The target was the acyl carrier protein of Phytoplasma mali.

Target sequence: MIFQKIQEFIAEQLSIDKNNIKLESDLKEDLGIDSIDAVGLIIKIEEFFKLEVSDETLQKFKNVKDILEYIQQHVDNYDYLEKK

Starting nanobody binder, numbered sequentially along the chain: EVQLVESGGGLVQAGGSLRLSCAASGFTVSDYLIGWYRQAPGKQRVVVASISSGDFTLYPDSVKGRFTISRDNAKNTVYLQMNSLKPEDTAVYYCAKQGYYEEEPIHWGQGTQVTVSS

A model of the two together, with the target as the first chain:
């Protein structure tokens, strides 16, 4: 679920085929995400997953796996499960 | 086959310390998000520490400053150092390996009992 959502958000931001997006895909070198794309992607992630990503944290993300693990760490505290 | 084996639990007085170990096989602990969870009687299992493949750690407020997760990659083992233990820390403690894809299950150890006497 989380990985599939990340693929959808990246594909939407870049207008690319989501099936070409893999955990090991480098955000800049493989997917071509620039600074404007990165901000747009993170806004989608923050809104959907109800979490915050600081500029410092965003700069540390190198590949798709980094984003996924960040979400897993912050979402597994059941914060969005409480909103039911 | 993925296996996680917890050890180091036991009975300890309030204010004491314990170090839990999670020996892993069938995967490399540094490649995954690994967490320590606990389940008290009648309660749901909750996370008390996690460490990402990039070494980012996260703790809930209830244990922050008292619990420390760490990883020894040479031994393929994850640790939980528990200090300043309180009776409310009494629980079965589990380590777990997160999956990344929708069809990958979380892999759990069998758990180790920690009992903190007042």
């Amino acid at each position: 679920m989380i990985f599939q959502k990340i693929q959808e958000f990246i594909a939407e931001q870049l207008s690319i085929d989501k099936n070409n997006i893999k955990l090991e895909s480098d955000l800049k070198e493989d997917l071509g995400i620039d600074s404007i794309d990165a901000v747009g992607l993170i806004i989608k992630i923050e809104e959907f997953f109800k979490l915050e990503v600081s500029d410092e944290t965003l700069q540390k993300f190198k590949n798709v796996k980094d984003i996924l693990e960040y979400i897993q760490q912050h979402v597994d505290n059941y914060d969005y499960l409480e909103k039911k | 086959e993925v296996q996680l084996v917890e050890s180091g639990g036991g009975l300890v007085q309030a204010g004491g310390s314990l170090r839990l170990s999670c020996a892993a096989s069938g995967f490399t602990v540094s490649d995954y998000l690994i967490g320590w969870y606990r389940q008290a009687p009648g309660k749901q299992r909750v996370v008390v520490a996690s460490i990402s493949s990039g070494d980012f750690t996260l703790y809930p407020d209830s244990v922050k400053g008292r619990f420390t997760i760490s990883r020894d990659n040479a031994k393929n083992t994850v640790y939980l150092q528990m200090n300043s233990l309180k009776p409310e820390d009494t629980a079965v403690y589990y380590c777990a390996k997160q999956g990344y894809y929708e069809e990958e299950p979380i892999h759990w150890g069998q758990g180790t009992q920690v009992t903190v006497s007042s």

All structures and binding outcomes were computed, and none was confirmed by experiment.

Trial 1 introduced Q98->R in the binder's CDR3, where the glutamine had hydrogen-bonded to target D76. The mutation was judged a gain for predicted binding, and the variant became the template for further mutation. R98 formed a salt bridge with D76 and lay against target Q72, although binder G99 lost its backbone hydrogen bond to Q72. Pairing the acid with a long, positive side chain probably accounted for the gain.

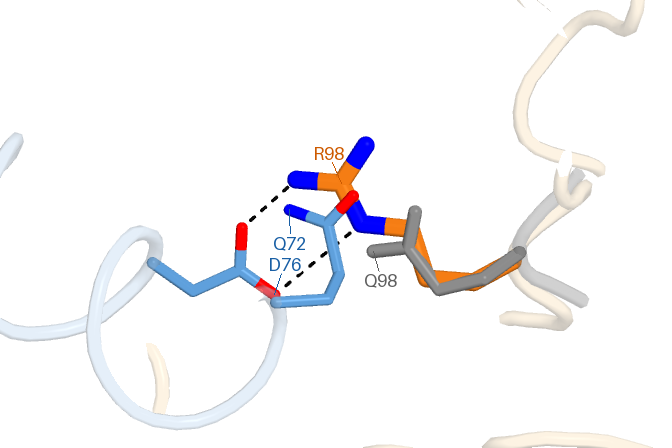
Q98->R beside target Q72 and D76, with the old side chain in gray, the new one in orange and target residues in blue. Throughout, dashed lines are the polar contacts of just the one model drawn; the discussion ignores those that don't recur across predictions.

Trial 2 combined D55->G/Y100->G. D55 in CDR2 had no stable contact, whereas Y100 in CDR3 touched target L23, K65 and L68 and hydrogen-bonded to E69. The predicted consequence for complex formation was a gain, and both mutations entered the template. G100 only grazed the target, but binder E102 now hydrogen-bonded to the backbone of target I2 and F3. Removing the ring may have let the loop settle against the target's N-terminus, though neither mutation was tested alone.

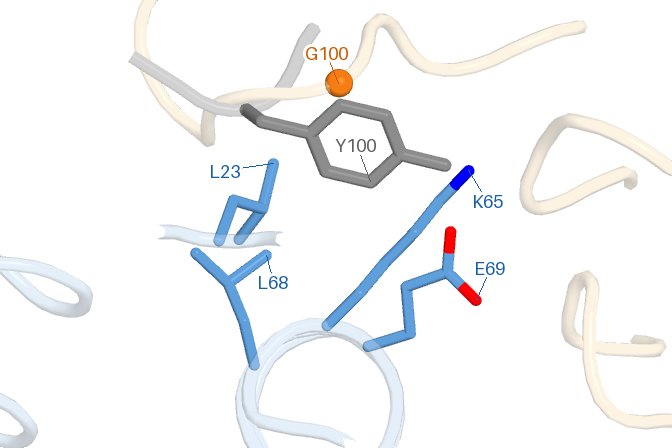
Y100->G with target L23, K65, L68 and E69.

Trial 3 made F56->L/L58->S in CDR2, where F56 rested against target T57, K60 and F61, and L58 against Q73 and H74. Predicted affinity was roughly maintained, and the template was unchanged. L56 leaned on target Y70 instead, while S58 hydrogen-bonded to target N77, so the new contacts plausibly offset those lost.

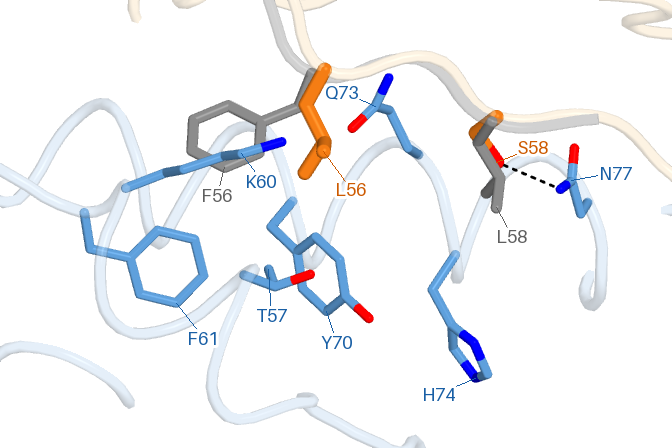
F56->L/L58->S with target T57, K60, F61, Y70, Q73, H74 and N77.

Trial 4 tested S53->R/F56->S, replacing a CDR2 serine hydrogen-bonded to target E69 and the ring beside target F61. In silico, the pair lowered affinity sharply. R53 formed salt bridges with target D66 and E69 but approached the like-charged K65, which lost its hydrogen bond to binder D31. S56 kept only the backbone hydrogen bond to target Q73. Repulsion and lost packing may have outweighed the new charge pairs.

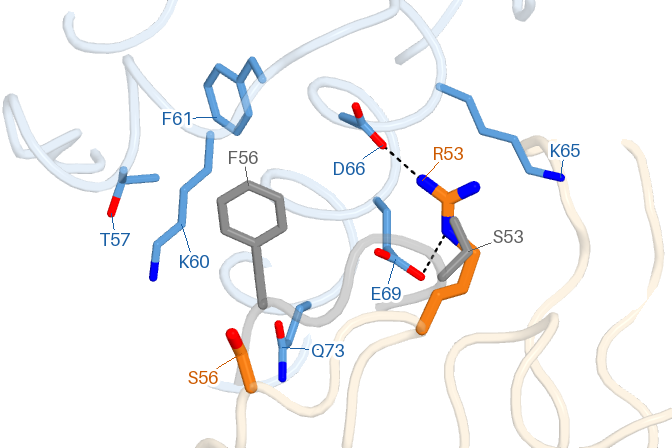
S53->R/F56->S with target T57, K60, F61, K65, D66, E69 and Q73.

Trial 5 placed S52->R at a CDR2 position adjoining target E69. This amounted to a large loss for predicted binding. The arginine reached target Y70 and Q73, but the binder shifted and its F56 left target F61. The site probably lacked room for so long a side chain.

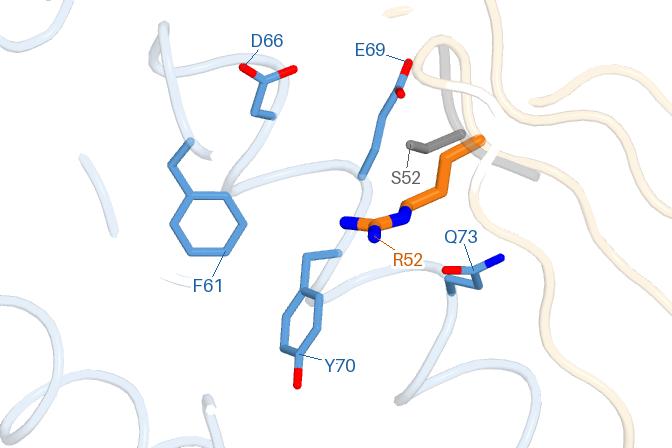
S52->R with target F61, D66, E69, Y70 and Q73.

Trial 6 introduced Y101->P in CDR3, where the tyrosine lay against target F3 and L23. The modelled effect on complex formation was a large loss. Proline still touched both residues, but binder E102 lost its hold on target I2 and the F3 backbone. Proline's restricted backbone may have displaced its neighbour.

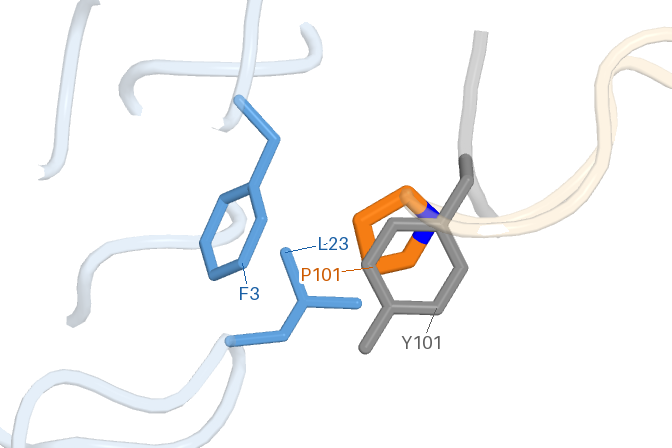
Y101->P with target F3 and L23.

Trial 7 paired R98->L/E102->M in CDR3. R98 had engaged target Q72 and D76, and E102 had hydrogen-bonded to the backbone of target M1, I2 and F3. The variant's predicted affinity decreased greatly. Neither replacement held a stable contact, consistent with nonpolar side chains being unable to supply the salt bridge or hydrogen bonds. Their separate costs were unresolved.

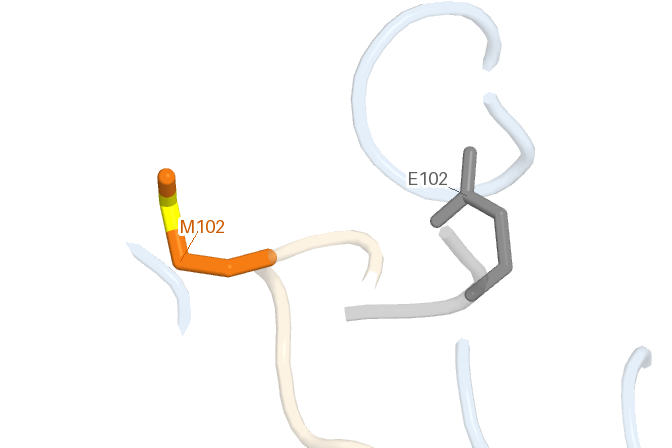
E102->M, with the old binder laid onto the new pose and no target residue near enough to draw.

Trial 8 made G54->K at a CDR2 position that only brushed target D66 and E69. In silico, the mutation lowered affinity. K54 gained a salt bridge with D66, and binder S50 a backbone hydrogen bond to target Q73, so the contacts did not explain the decline.

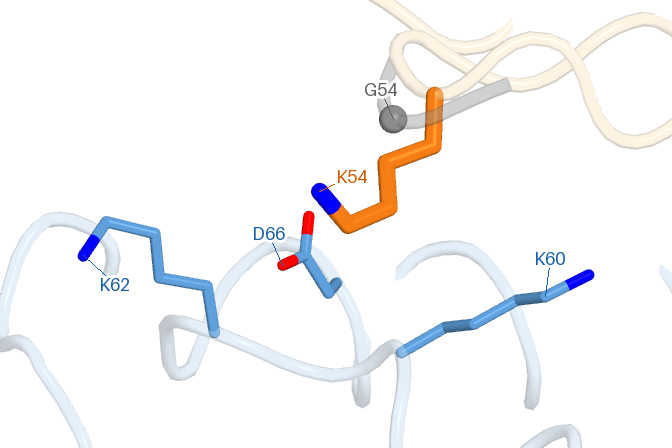
G54->K with target K60, K62 and D66.

Trial 9 combined L33->Y/E102->Y. L33 in CDR1 sat against target E69, Q72 and Q73, while E102 held the target's N-terminal backbone. The pair represented a large loss for predicted binding. Y33 kept the leucine's contacts and added a hydrogen bond to target D76, but Y102 merely skimmed target L23. Loss of the N-terminal bonds seemed the likelier cause, although added bulk at binder position 33 could have contributed.

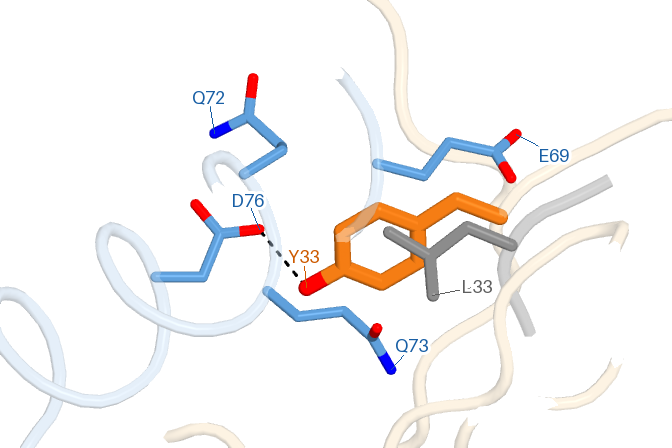
L33->Y with target E69, Q72, Q73 and D76.

Trial 10 tested Y32->R/Y101->H. Y32 in CDR1 had marginal contact with target E69, and Y101 covered target F3 and L23. The computed consequence for complex formation was a loss. R32 sat near the positive target K65, and the smaller, more polar H101 made no lasting contact. Repulsion, lost hydrophobic packing or both could have been responsible.

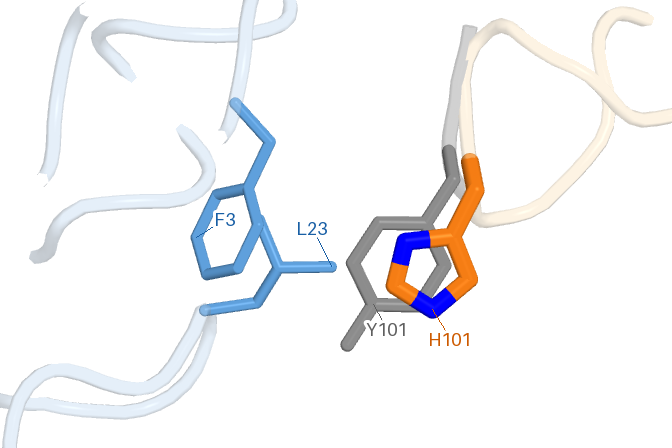
Y101->H with target F3 and L23.

Trial 11 introduced R98->T/E102->D, changing the partners of target D76 and the target's N-terminus. Predicted affinity fell steeply. T98 scarcely reached target Q72 and formed no salt bridge, while D102 had no stable contact despite retaining the negative charge. Reach therefore appeared to matter alongside charge, though the mutations were not separated.

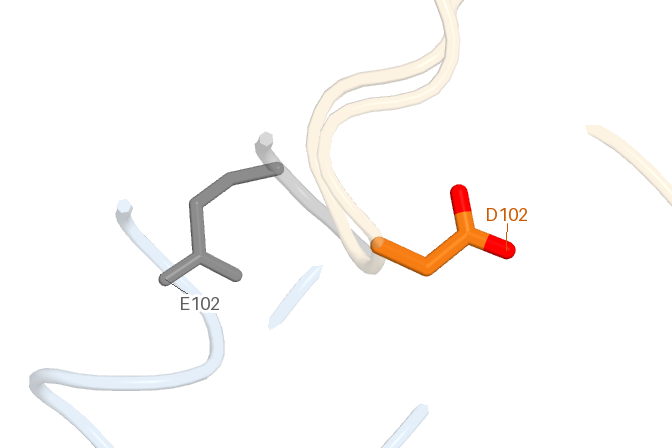
E102->D, with the old binder superposed on the new pose and no target residue within drawing distance.

Trial 12 made F56->Q/R98->K, replacing the ring against target T57, K60 and F61 and the arginine against target Q72 and D76. In silico, affinity dropped markedly. Q56 retained only the backbone bond to target Q73, and K98 kept the salt bridge but left Q72. Lost packing at either site was the probable cause, since preserving the charge pair was not enough.

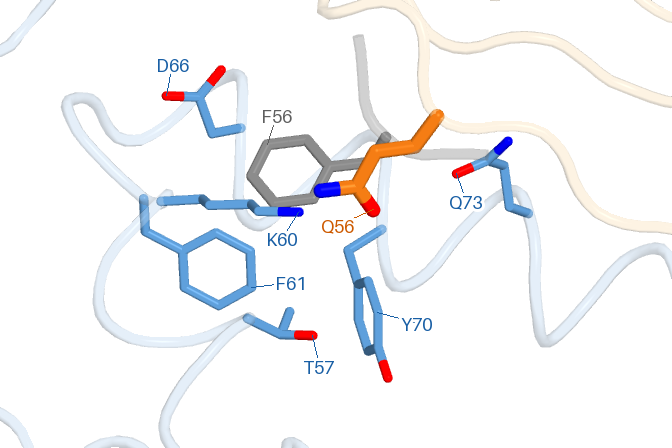
F56->Q with target T57, K60, F61, D66, Y70 and Q73.

Trial 13 paired L33->Q/S50->D. L33 lay across target E69, Q72 and Q73, and S50 in CDR2 hydrogen-bonded to Q73. The result was a large loss for modelled binding. Q33 hydrogen-bonded to Q72 and D50 to Q73, but the leucine's packing disappeared, as did binder V46's contact with target Y80. Losing nonpolar cover or adding an acid beside an acidic helix may have been costly.

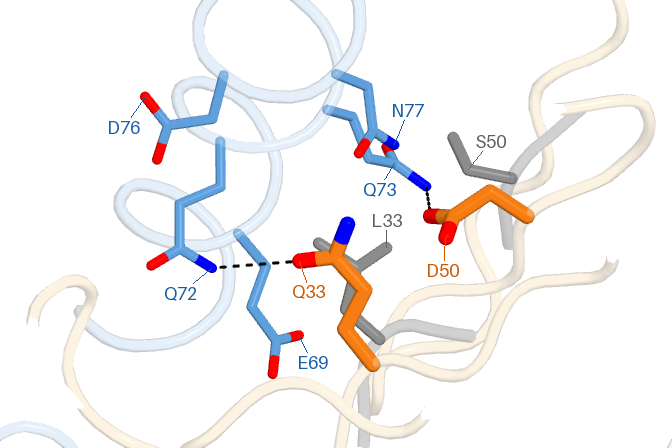
L33->Q/S50->D with target E69, Q72, Q73, D76 and N77.

Trial 14 tested S52->D/S53->D at the serines contacting target E69. The predicted effect on complex formation was a large loss. The binder could not be placed reliably, so no new contacts could be assigned. Repulsion from target E69 and nearby D66 was a plausible explanation.

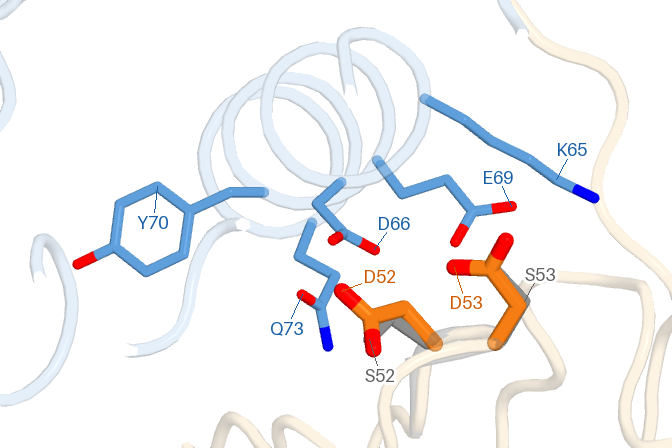
S52->D/S53->D, laid onto the template's pose, with target K65, D66, E69, Y70 and Q73.

Trial 15 combined G54->A/G100->D. Both glycines had made only glancing contact, G54 with target D66 and E69, and G100 with target L23 and L68. The variant's predicted affinity increased, and it became the template. A54 remained peripheral, whereas D100 rested on L23 and formed a salt bridge with target K65. The binder's framework gained contacts with target Y80 and L81, although its E102 lost the bond to target F3. The new charge pair was a likely contributor, but was not isolated.

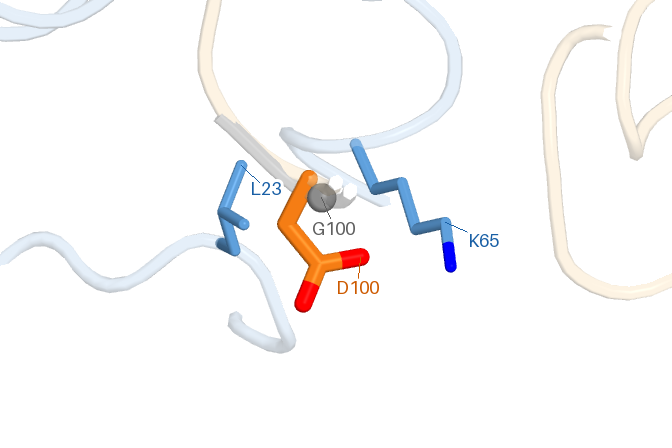
G100->D with target L23 and K65.

Trial 16 introduced L58->F, where the leucine touched target Q73, H74 and N77. In silico, the mutation weakened binding. F58 lost H74, and binder V46 and V47 lost their contacts with target L81 and Y80, respectively. The larger ring may have held the framework away.

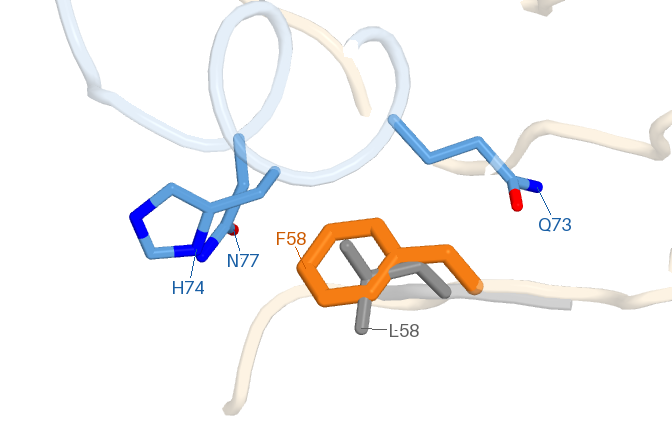
L58->F with target Q73, H74 and N77.

The best design came from trial 15 and carried G54->A/D55->G/Q98->R/Y100->D relative to the start. Its predicted binding was far better than that of the starting nanobody, and its interface was modelled with confidence.

Final sequence: EVQLVESGGGLVQAGGSLRLSCAASGFTVSDYLIGWYRQAPGKQRVVVASISSAGFTLYPDSVKGRFTISRDNAKNTVYLQMNSLKPEDTAVYYCAKRGDYEEEPIHWGQGTQVTVSS

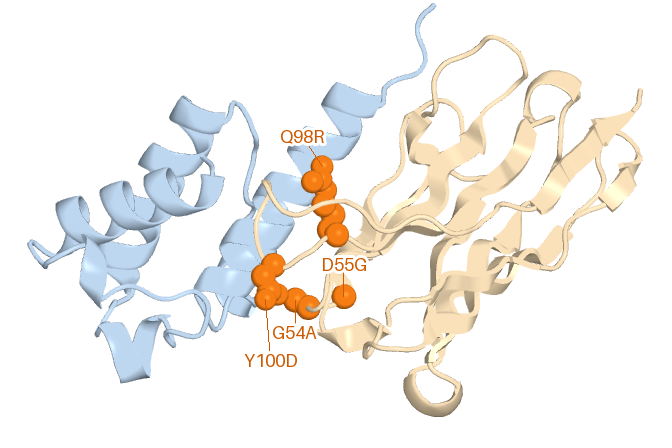
The final complex, with the target in pale blue, the binder in pale orange and side chains that differ from the start as orange spheres.

Overall, the predictions favored a CDR3 with well-placed charges: arginine at 98 against target Q72 and D76, aspartate at 100 beside target K65, and glutamate at 102 reaching the target's N-terminal backbone. They also favored hydrophobic or aromatic packing, with binder L33 on the target helix bearing E69 and Q73, binder F56 near target F61 and Y70, and binder Y101 on target F3 and L23. Leucine at 56 was tolerated together with serine at 58. Small serines at binder positions 50, 52 and 53 suited target E69 and Q73, while framework Y37, R38, V46 and V47 extended the interface over target Y80 to E82.

The predictions disfavored arginine at binder position 52, lysine at 54, phenylalanine at 58 and proline at 101. Paired mutations also argued, less directly, against acids at 50, 52 and 53, positive charge near target K65, polar replacements at 33, 56 and 101, and replacing R98 or E102. An added salt bridge or hydrogen bond did not by itself ensure better predicted binding.